# Mutating a minibinder against a protein tyrosine phosphatase

The target is a protein tyrosine phosphatase from Alteromonadales, or possibly one domain of it. The binder is a helical miniprotein of 89 residues.

Target sequence: MSAHPYDVLSLNNGANIIFTPCPGTKTQNLADSIATLKAADTHMLLSLMPQKELEKNNVESINSECKKHDITWFHLPINDDEAPKQPFTSSWNTHKTDILQAIQQKQTIAIHCKGGTGRTGLMAALILNSAGYTKEEVYSLVQSIRPKALTIELQKEYFNNFEV

Starting binder: NRRLRRRLRNYMQQLTNLGNLFARQNPGDRTLQRLVRRLEASRGDDEAFARAAQELYRYVKKNKIEGSAGFKLLTRFFRAAYRAYKAAQ

Computed backbone of the complex, before any changes:
Amino acid sequence: MSAHPYDVLSLNNGANIIFTPCPGTKTQNLADSIATLKAADTHMLLSLMPQKELEKNNVESINSECKKHDITWFHLPINDDEAPKQPFTSSWNTHKTDILQAIQQKQTIAIHCKGGTGRTGLMAALILNSAGYTKEEVYSLVQSIRPKALTIELQKEYFNNFEV
Amino acid sequence: NRRLRRRLRNYMQQLTNLGNLFARQNPGDRTLQRLVRRLEASRGDDEAFARAAQELYRYVKKNKIEGSAGFKLLTRFFRAAYRAYKAAQ
Repeated sequence: MSAHPYDVLSLNNGANIIFTPCPGTKTQNLADSIATLKAADTHMLLSLMPQKELEKNNVESINSECKKHDITWFHLPINDDEAPKQPFTSSWNTHKTDILQAIQQKQTIAIHCKGGTGRTGLMAALILNSAGYTKEEVYSLVQSIRPKALTIELQKEYFNNFEV
Repeated sequence: NRRLRRRLRNYMQQLTNLGNLFARQNPGDRTLQRLVRRLEASRGDDEAFARAAQELYRYVKKNKIEGSAGFKLLTRFFRAAYRAYKAAQ
């Protein structure tokens, strides 16, 4: 039986960022997918799918599944193939201190959208840049996990203009 | 010890990921392609991996990618893997 797929990007301080597709939409149901991510040492899960997209995929109970495993869940919605806007901006500003603290504490943050590439790679890029990697370094790190991440022009433009 | 071994495995995977990125960015560099393939093939053999990683590192350094973001990242993860290996002994 295949477990829910994920890929680990390690930071040189020992923290990790997991890139993963939407739990419950691949080889495992939602509950088992979250258990798989917990076994991968996930401390925090960031969901990037807008509420309607979560509902469409029948995974709206993702927050409650995370609670069962003491995984902190934050919702930072980004429309597919678009640059972030509201409500992402408010959510990022609310949660970025906790996200960056998890990195400083060498924890593992999992990030998902539907496919685990475009929006996921963008969110990872914002975190890495805020954690002190240069933009050039961020492109290398993110694309070493997902070659097609940061290739959609609106998302590249957003990241290139992003100010820590 | 188990946390250190997991960290070592993660750093080794990250080195492989960066190697694959360099290979994709340099499709005409046949030596780079061979070195990255050797690194991938050494999965599960830490000594073979260490030899392959050193060879890749020296090649990347020699080819004046020195000072690039990619070389700086490779250097950082190579050092991190070495520290994790020593700490796990």

The site spans a target strand and loop, V8 to G14, and a neighbouring helical stretch, E136 to I145, flanked by Y133 and P147. The binder faces it with helices 1 and 4.

All structures and outcomes here are computed, and none has been measured. Each variant mutates the current lead, initially the starting binder, and is compared with it.

## Variant 1

Problem. In helix 1, R6 grazes target A39, A40 and D41, while Q14 hydrogen-bonds to target S144. What do R6K and Q14E do?

Solution. Predicted binding is far weaker, and no reliable pose emerges. Lysine keeps the charge at position 6, so the likelier culprit is glutamate, which brings a charge into the interface and cannot donate a hydrogen bond.

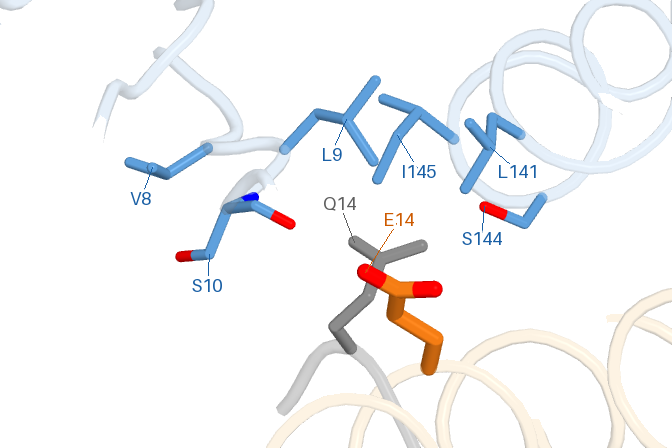
Q14E beside target V8, L9, S10, L141, S144 and I145, with the old side chain gray, the new one orange and target residues blue. In every panel, a dashed line is a polar contact in that particular model; the text follows the consensus of the predictions, so the two can differ.

## Variant 2

Problem. L21 in helix 1 rests on target S140, Q143 and S144. F77 in helix 4 covers target S10, L11, N12 and L141. How do L21I and F77L fare?

Solution. They make predicted binding much weaker, leaving the binder's placement uncertain. Both positions remain hydrophobic, so shape probably matters: isoleucine branches nearer the backbone, and leucine lacks the broad ring. Either could be responsible.

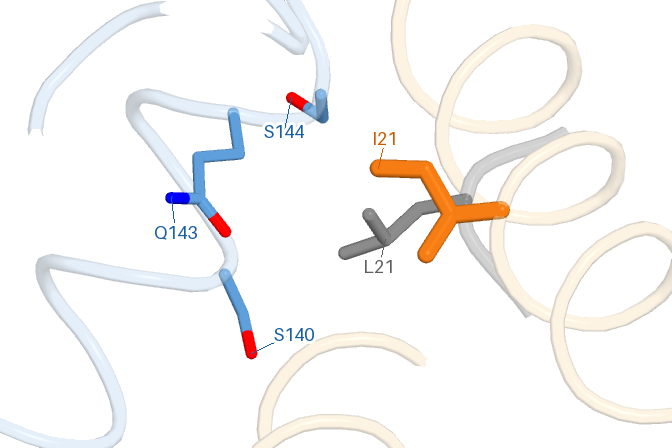
L21I with target S140, Q143 and S144.

## Variant 3

Problem. R6 lies at the fringe of the site, and A69 in helix 4 sits against target E136 and E137. What follows from R6Q and A69S?

Solution. Predicted binding is about the same, and the lead stays. Q6 makes no lasting contact, S69 retains target E136, and the binder's R76 gains contact with target N12. Position 6 apparently needs no charge, and serine seems small enough to replace alanine.

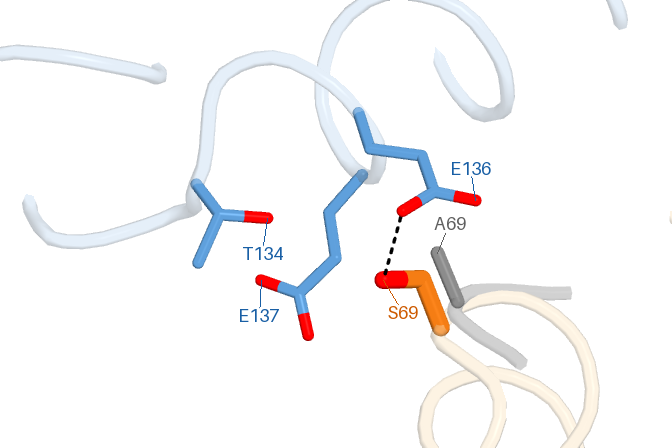
A69S near target T134, E136 and E137.

## Variant 4

Problem. In helix 4, L73 packs against target Y133, E137 and L141. R76 leans on target Y133 and forms a salt bridge with E137. What is the effect of L73I and R76Q?

Solution. The result is far weaker predicted binding. I73 keeps leucine's partners, while Q76 trades arginine's for a hydrogen bond to target N12. Losing positive charge near the target's glutamate may contribute, though isoleucine could also fit less well.

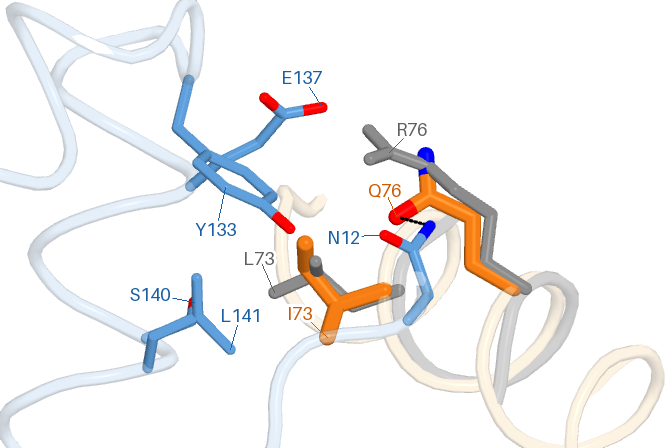
L73I and R76Q with target N12, Y133, E137, S140 and L141.

## Variant 5

Problem. L18 in helix 1 just brushes target S144, and L73 lies against target Y133, E137 and L141. How does the binder respond to L18E and L73Y?

Solution. Predicted binding becomes much weaker, with no dependable pose. Glutamate may be costly to shield from water at position 18, and tyrosine may overfill position 73.

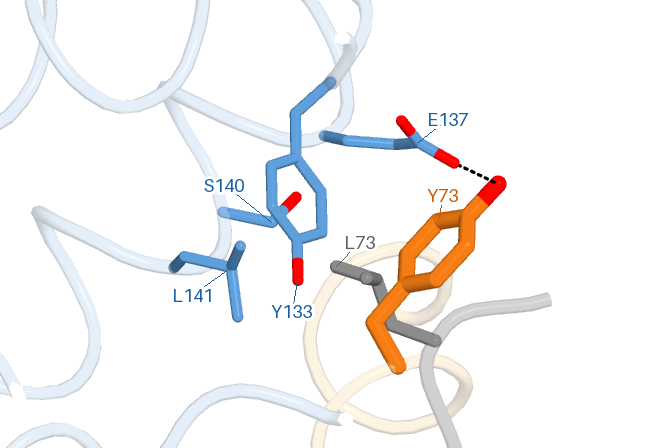
L73Y among target Y133, E137, S140 and L141.

## Variant 6

Problem. L73 and R76 both contact target Y133 and E137, and L73 also reaches L141. What happens with L73V and R76K?

Solution. Predicted binding is essentially unchanged, so the lead is retained. V73 still meets target E137 and L141, but K76 has no steady partner. In helix 1, Y11 switches its hydrogen bonding from the target backbone at N12 and G14 to L11, while R7 and N10 gain bonds to target N12 and S10. The salt bridge therefore seems dispensable, although these new bonds may compensate.

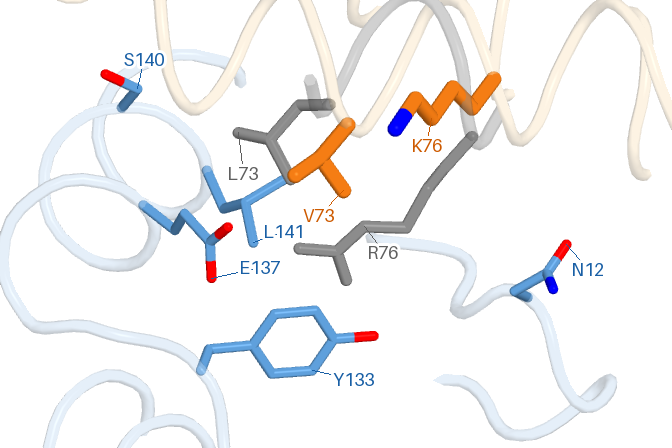
L73V and R76K with target N12, Y133, E137, S140 and L141.

## Variant 7

Problem. A69 touches target E136 and E137, and L73 touches target Y133, E137 and L141. What comes of A69K and L73E?

Solution. Binding is predicted to be far weaker. K69 forms a salt bridge with target E136, but E73 sits close to the like-charged target E137 and loses Y133 and L141. The binder's Q14 also loses its hydrogen bond. Repulsion and lost packing probably outweigh the new ion pair.

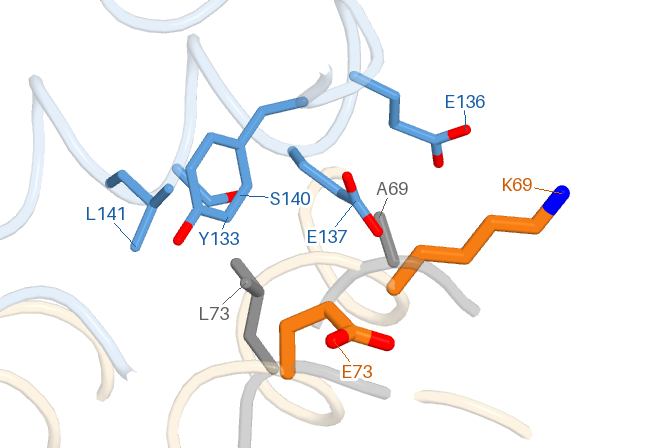
A69K and L73E with target Y133, E136, E137, S140 and L141.

## Variant 8

Problem. Q14 hydrogen-bonds to target S144, while E66, in a binder loop, has no steady target contact. How do Q14N and E66K compare with the lead?

Solution. Predicted binding is stronger, and this variant becomes the current lead. N14 lightly touches target V8, L9, S10, S144 and I145, while K66 stays free. The binder's N10 gains a hydrogen bond to target S10, N17 gains one to the S144 backbone, and Y11 switches to the L11 backbone. The shorter amide may let helix 1 settle better, though the charge reversal could also help.

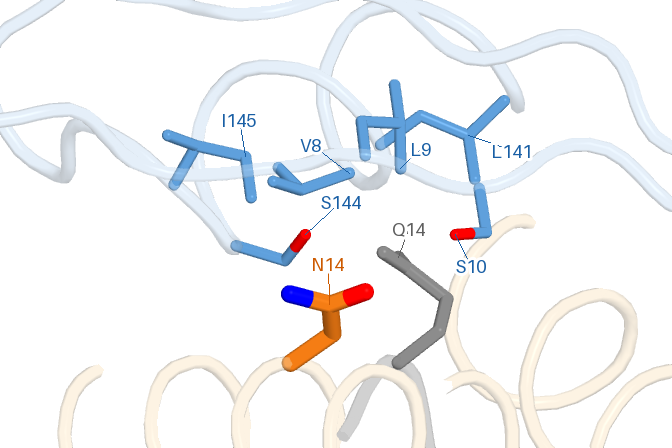
Q14N with target V8, L9, S10, L141, S144 and I145.

## Variant 9

Problem. In the current lead, L73 meets target Y133, E137 and L141, and F77 meets target L11, N12 and Y133. What do L73A and F77R do?

Solution. No convincing pose remains, and predicted binding is much weaker. Alanine offers less packing surface, and arginine puts a charge where an aromatic ring lay against the target. Either change could loosen helix 4.

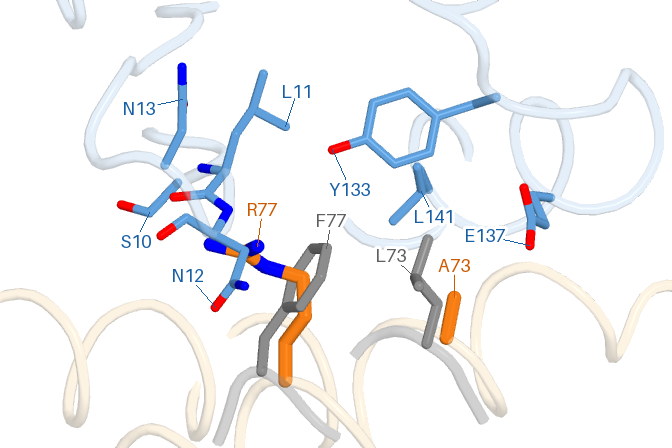
F77R and L73A laid onto the earlier design's pose, with target S10, L11, N12, N13, Y133, E137 and L141.

## Variant 10

Problem. N10 touches target V8 and hydrogen-bonds to target S10. L21 now only skims target Q143 and P147. What is expected from N10D and L21Q?

Solution. Far weaker binding is predicted, without a settled pose. Aspartate removes a hydrogen-bond donor and adds charge beside the strand. L21's faint contacts explain little, although leucine may also support the binder's own helices.

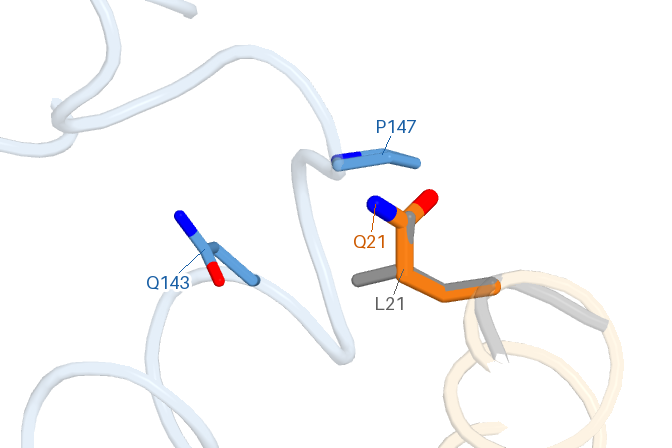
L21Q laid onto the earlier design's pose, with target Q143 and P147.

## Variant 11

Problem. L73 contacts target Y133, E137 and L141, and its neighbour L74 also rests on L141. What changes with L73A and L74F?

Solution. Predicted binding holds roughly level, and the lead stays. The pose shifts: A73 keeps target E137 and L141, F74 has no stable contact, and the binder's Y11 and N14 gain hydrogen bonds to the target backbone. Since alanine is tolerated here, F77R looks the likelier cause in variant 9.

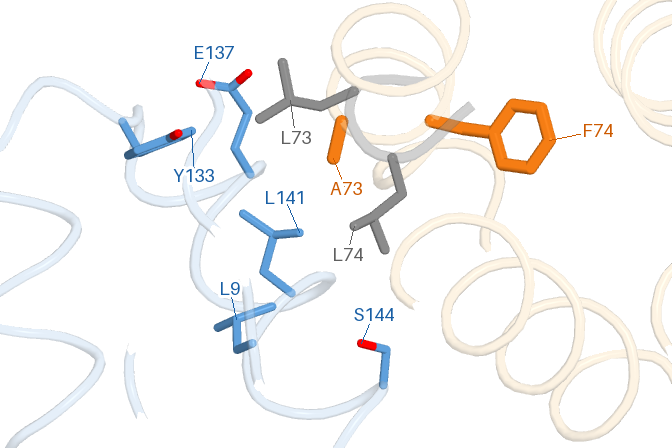
L73A and L74F with target L9, Y133, E137, L141 and S144.

## Variant 12

Problem. R7 in helix 1 hydrogen-bonds to the backbone of target N12, and L74 packs against target L141. How do R7Y and L74H fare?

Solution. This pair gives much weaker predicted binding and no trustworthy pose. Tyrosine may fail to replace arginine's bond. Phenylalanine was tolerated at position 74, so any harm from histidine probably reflects polarity more than size.

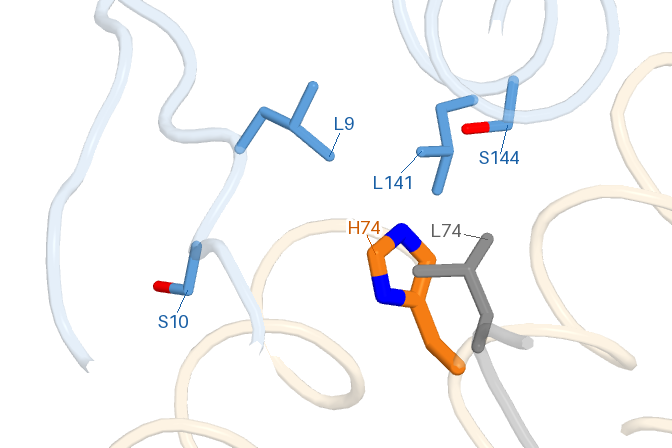
L74H with target L9, S10, L141 and S144.

## Variant 13

Problem. Neither F22 in helix 1 nor A50 in helix 3 steadily touches the target. What follows from F22I and A50F?

Solution. Predicted binding is far stronger, and the variant takes over as the current lead. Neither new residue contacts the target. However, the binder's N14 now hydrogen-bonds to the backbone of target V8 and S10 and packs against L9, while N17 loses its backbone bond and L73 leaves target L141. Repacking within the binder may position helix 1 better, but the contacts cannot confirm this or credit either mutation alone.

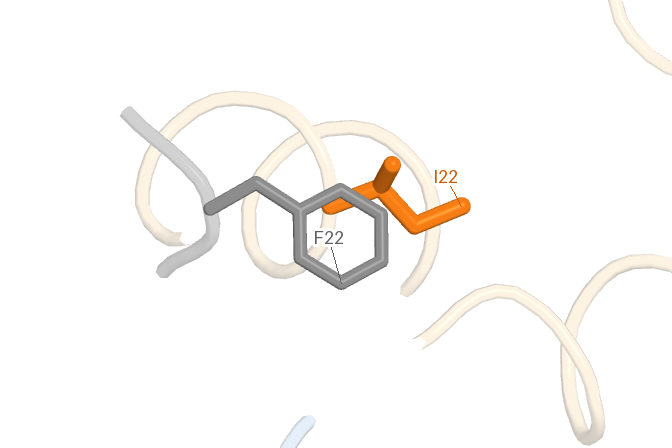
F22I, with no target residue close enough to be drawn.

## Variant 14

Problem. N14 bonds to the backbone of target V8 and S10 and touches L9. R24 in helix 1 grazes target P147. What do N14Y and R24S do?

Solution. They leave predicted binding much weaker. Y14 keeps the backbone bonds and adds packing on target V8 and I145, while S24 makes no lasting contact. The binder's N10 loses target V8 and S10, and Y11 loses its bond to target L11. Despite new bonds from R7 and N17, the ring may be crowding its neighbours off the strand.

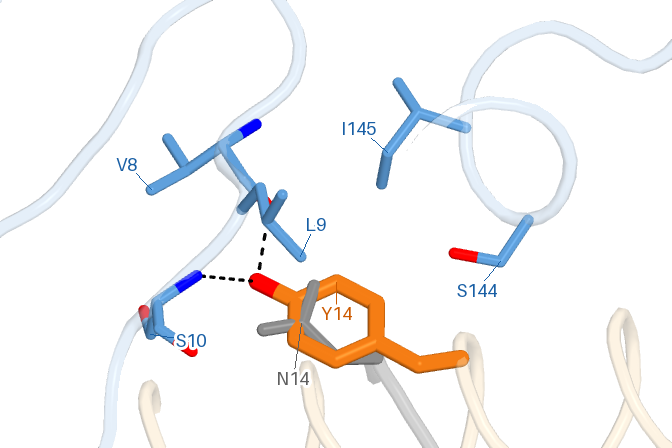
N14Y with target V8, L9, S10, S144 and I145.

## Variant 15

Problem. Y11 packs against target S10 and L11 and bonds to the L11 backbone. L18 now lies on target S140, L141 and S144. What is the effect of Y11W and L18Q?

Solution. Predicted binding turns far weaker. W11 retains only target S10. Q18 hydrogen-bonds to target S144 and the S140 backbone but leaves L141. The binder's N10 loses its hydrogen bond, and F77 loses target L11 and Y133. The new polar contacts apparently cannot replace tyrosine's bond and the nonpolar packing.

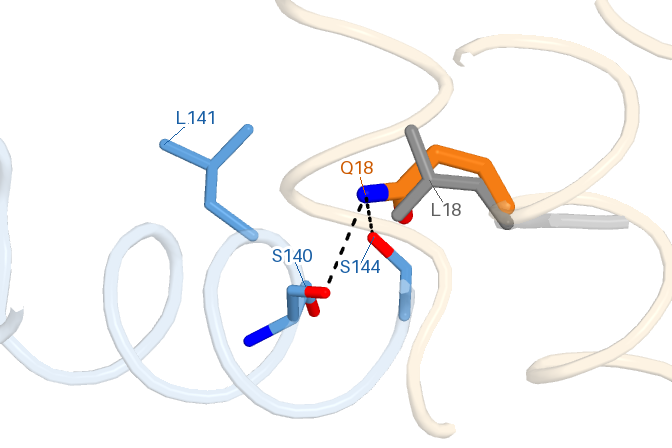
L18Q with target S140, L141 and S144.

## Variant 16

Problem. L18 covers target S140, L141 and S144, and the backbone of G67, in a binder loop, hydrogen-bonds to target S140. What happens with L18Y and G67N?

Solution. The prediction is for much weaker binding. Y18 hydrogen-bonds to target S140 but loses L141, and N67 barely reaches S140. The binder's N17, L21 and A69 also lose packing. Both larger residues may hold the binder away from the target helix.

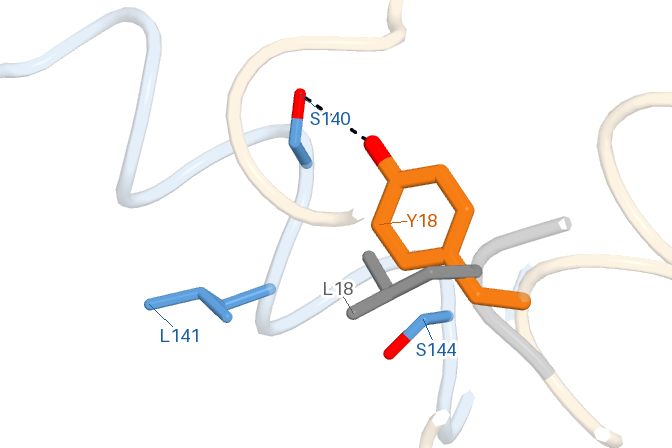
L18Y with target S140, L141 and S144.

## What this target wants from a binder

The best design is variant 13, carrying Q14N, F22I, A50F and E66K. Its modelled interface is confident, and its predicted binding is far stronger than the starting binder's.

Final binder: NRRLRRRLRNYMQNLTNLGNLIARQNPGDRTLQRLVRRLEASRGDDEAFFRAAQELYRYVKKNKIKGSAGFKLLTRFFRAAYRAYKAAQ

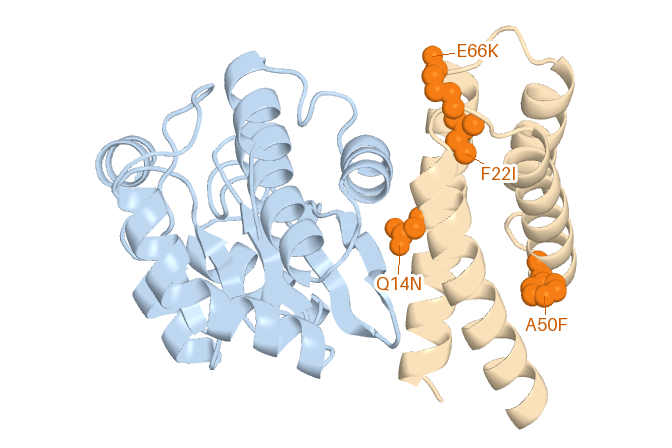
The final complex, with the target pale blue, the binder pale orange and side chains that differ from the start as orange spheres.

Because mutations came in pairs, preferences at single positions are inferences. Along the target strand, the predictions favor neutral hydrogen-bonding side chains: binder N10 for target S10, Y11 for the L11 backbone, and a compact N14 for the V8 and S10 backbone. Binder R7 adds a bond to the target backbone at N13.

Against the target helix, they favor binder leucines at 18 and 21, a hydrophobic residue at 74, and small residues at 67 and 69, with the backbones of G67 and G70 bonding to target S140. Binder F77 supplies an aromatic ring against target L11, N12 and Y133. Position 73 accepts leucine, valine or alanine in suitable pairings, while the salt bridges from binder positions 6 and 76 appear optional.

The predictions disfavor acidic residues at binder positions 10, 14, 18 and 73, larger rings at 11, 14 and 18, and exchanging nonpolar packing for polar contacts. They also favor exploring beyond the interface, since the largest gain comes from a pair of residues with no steady target contact.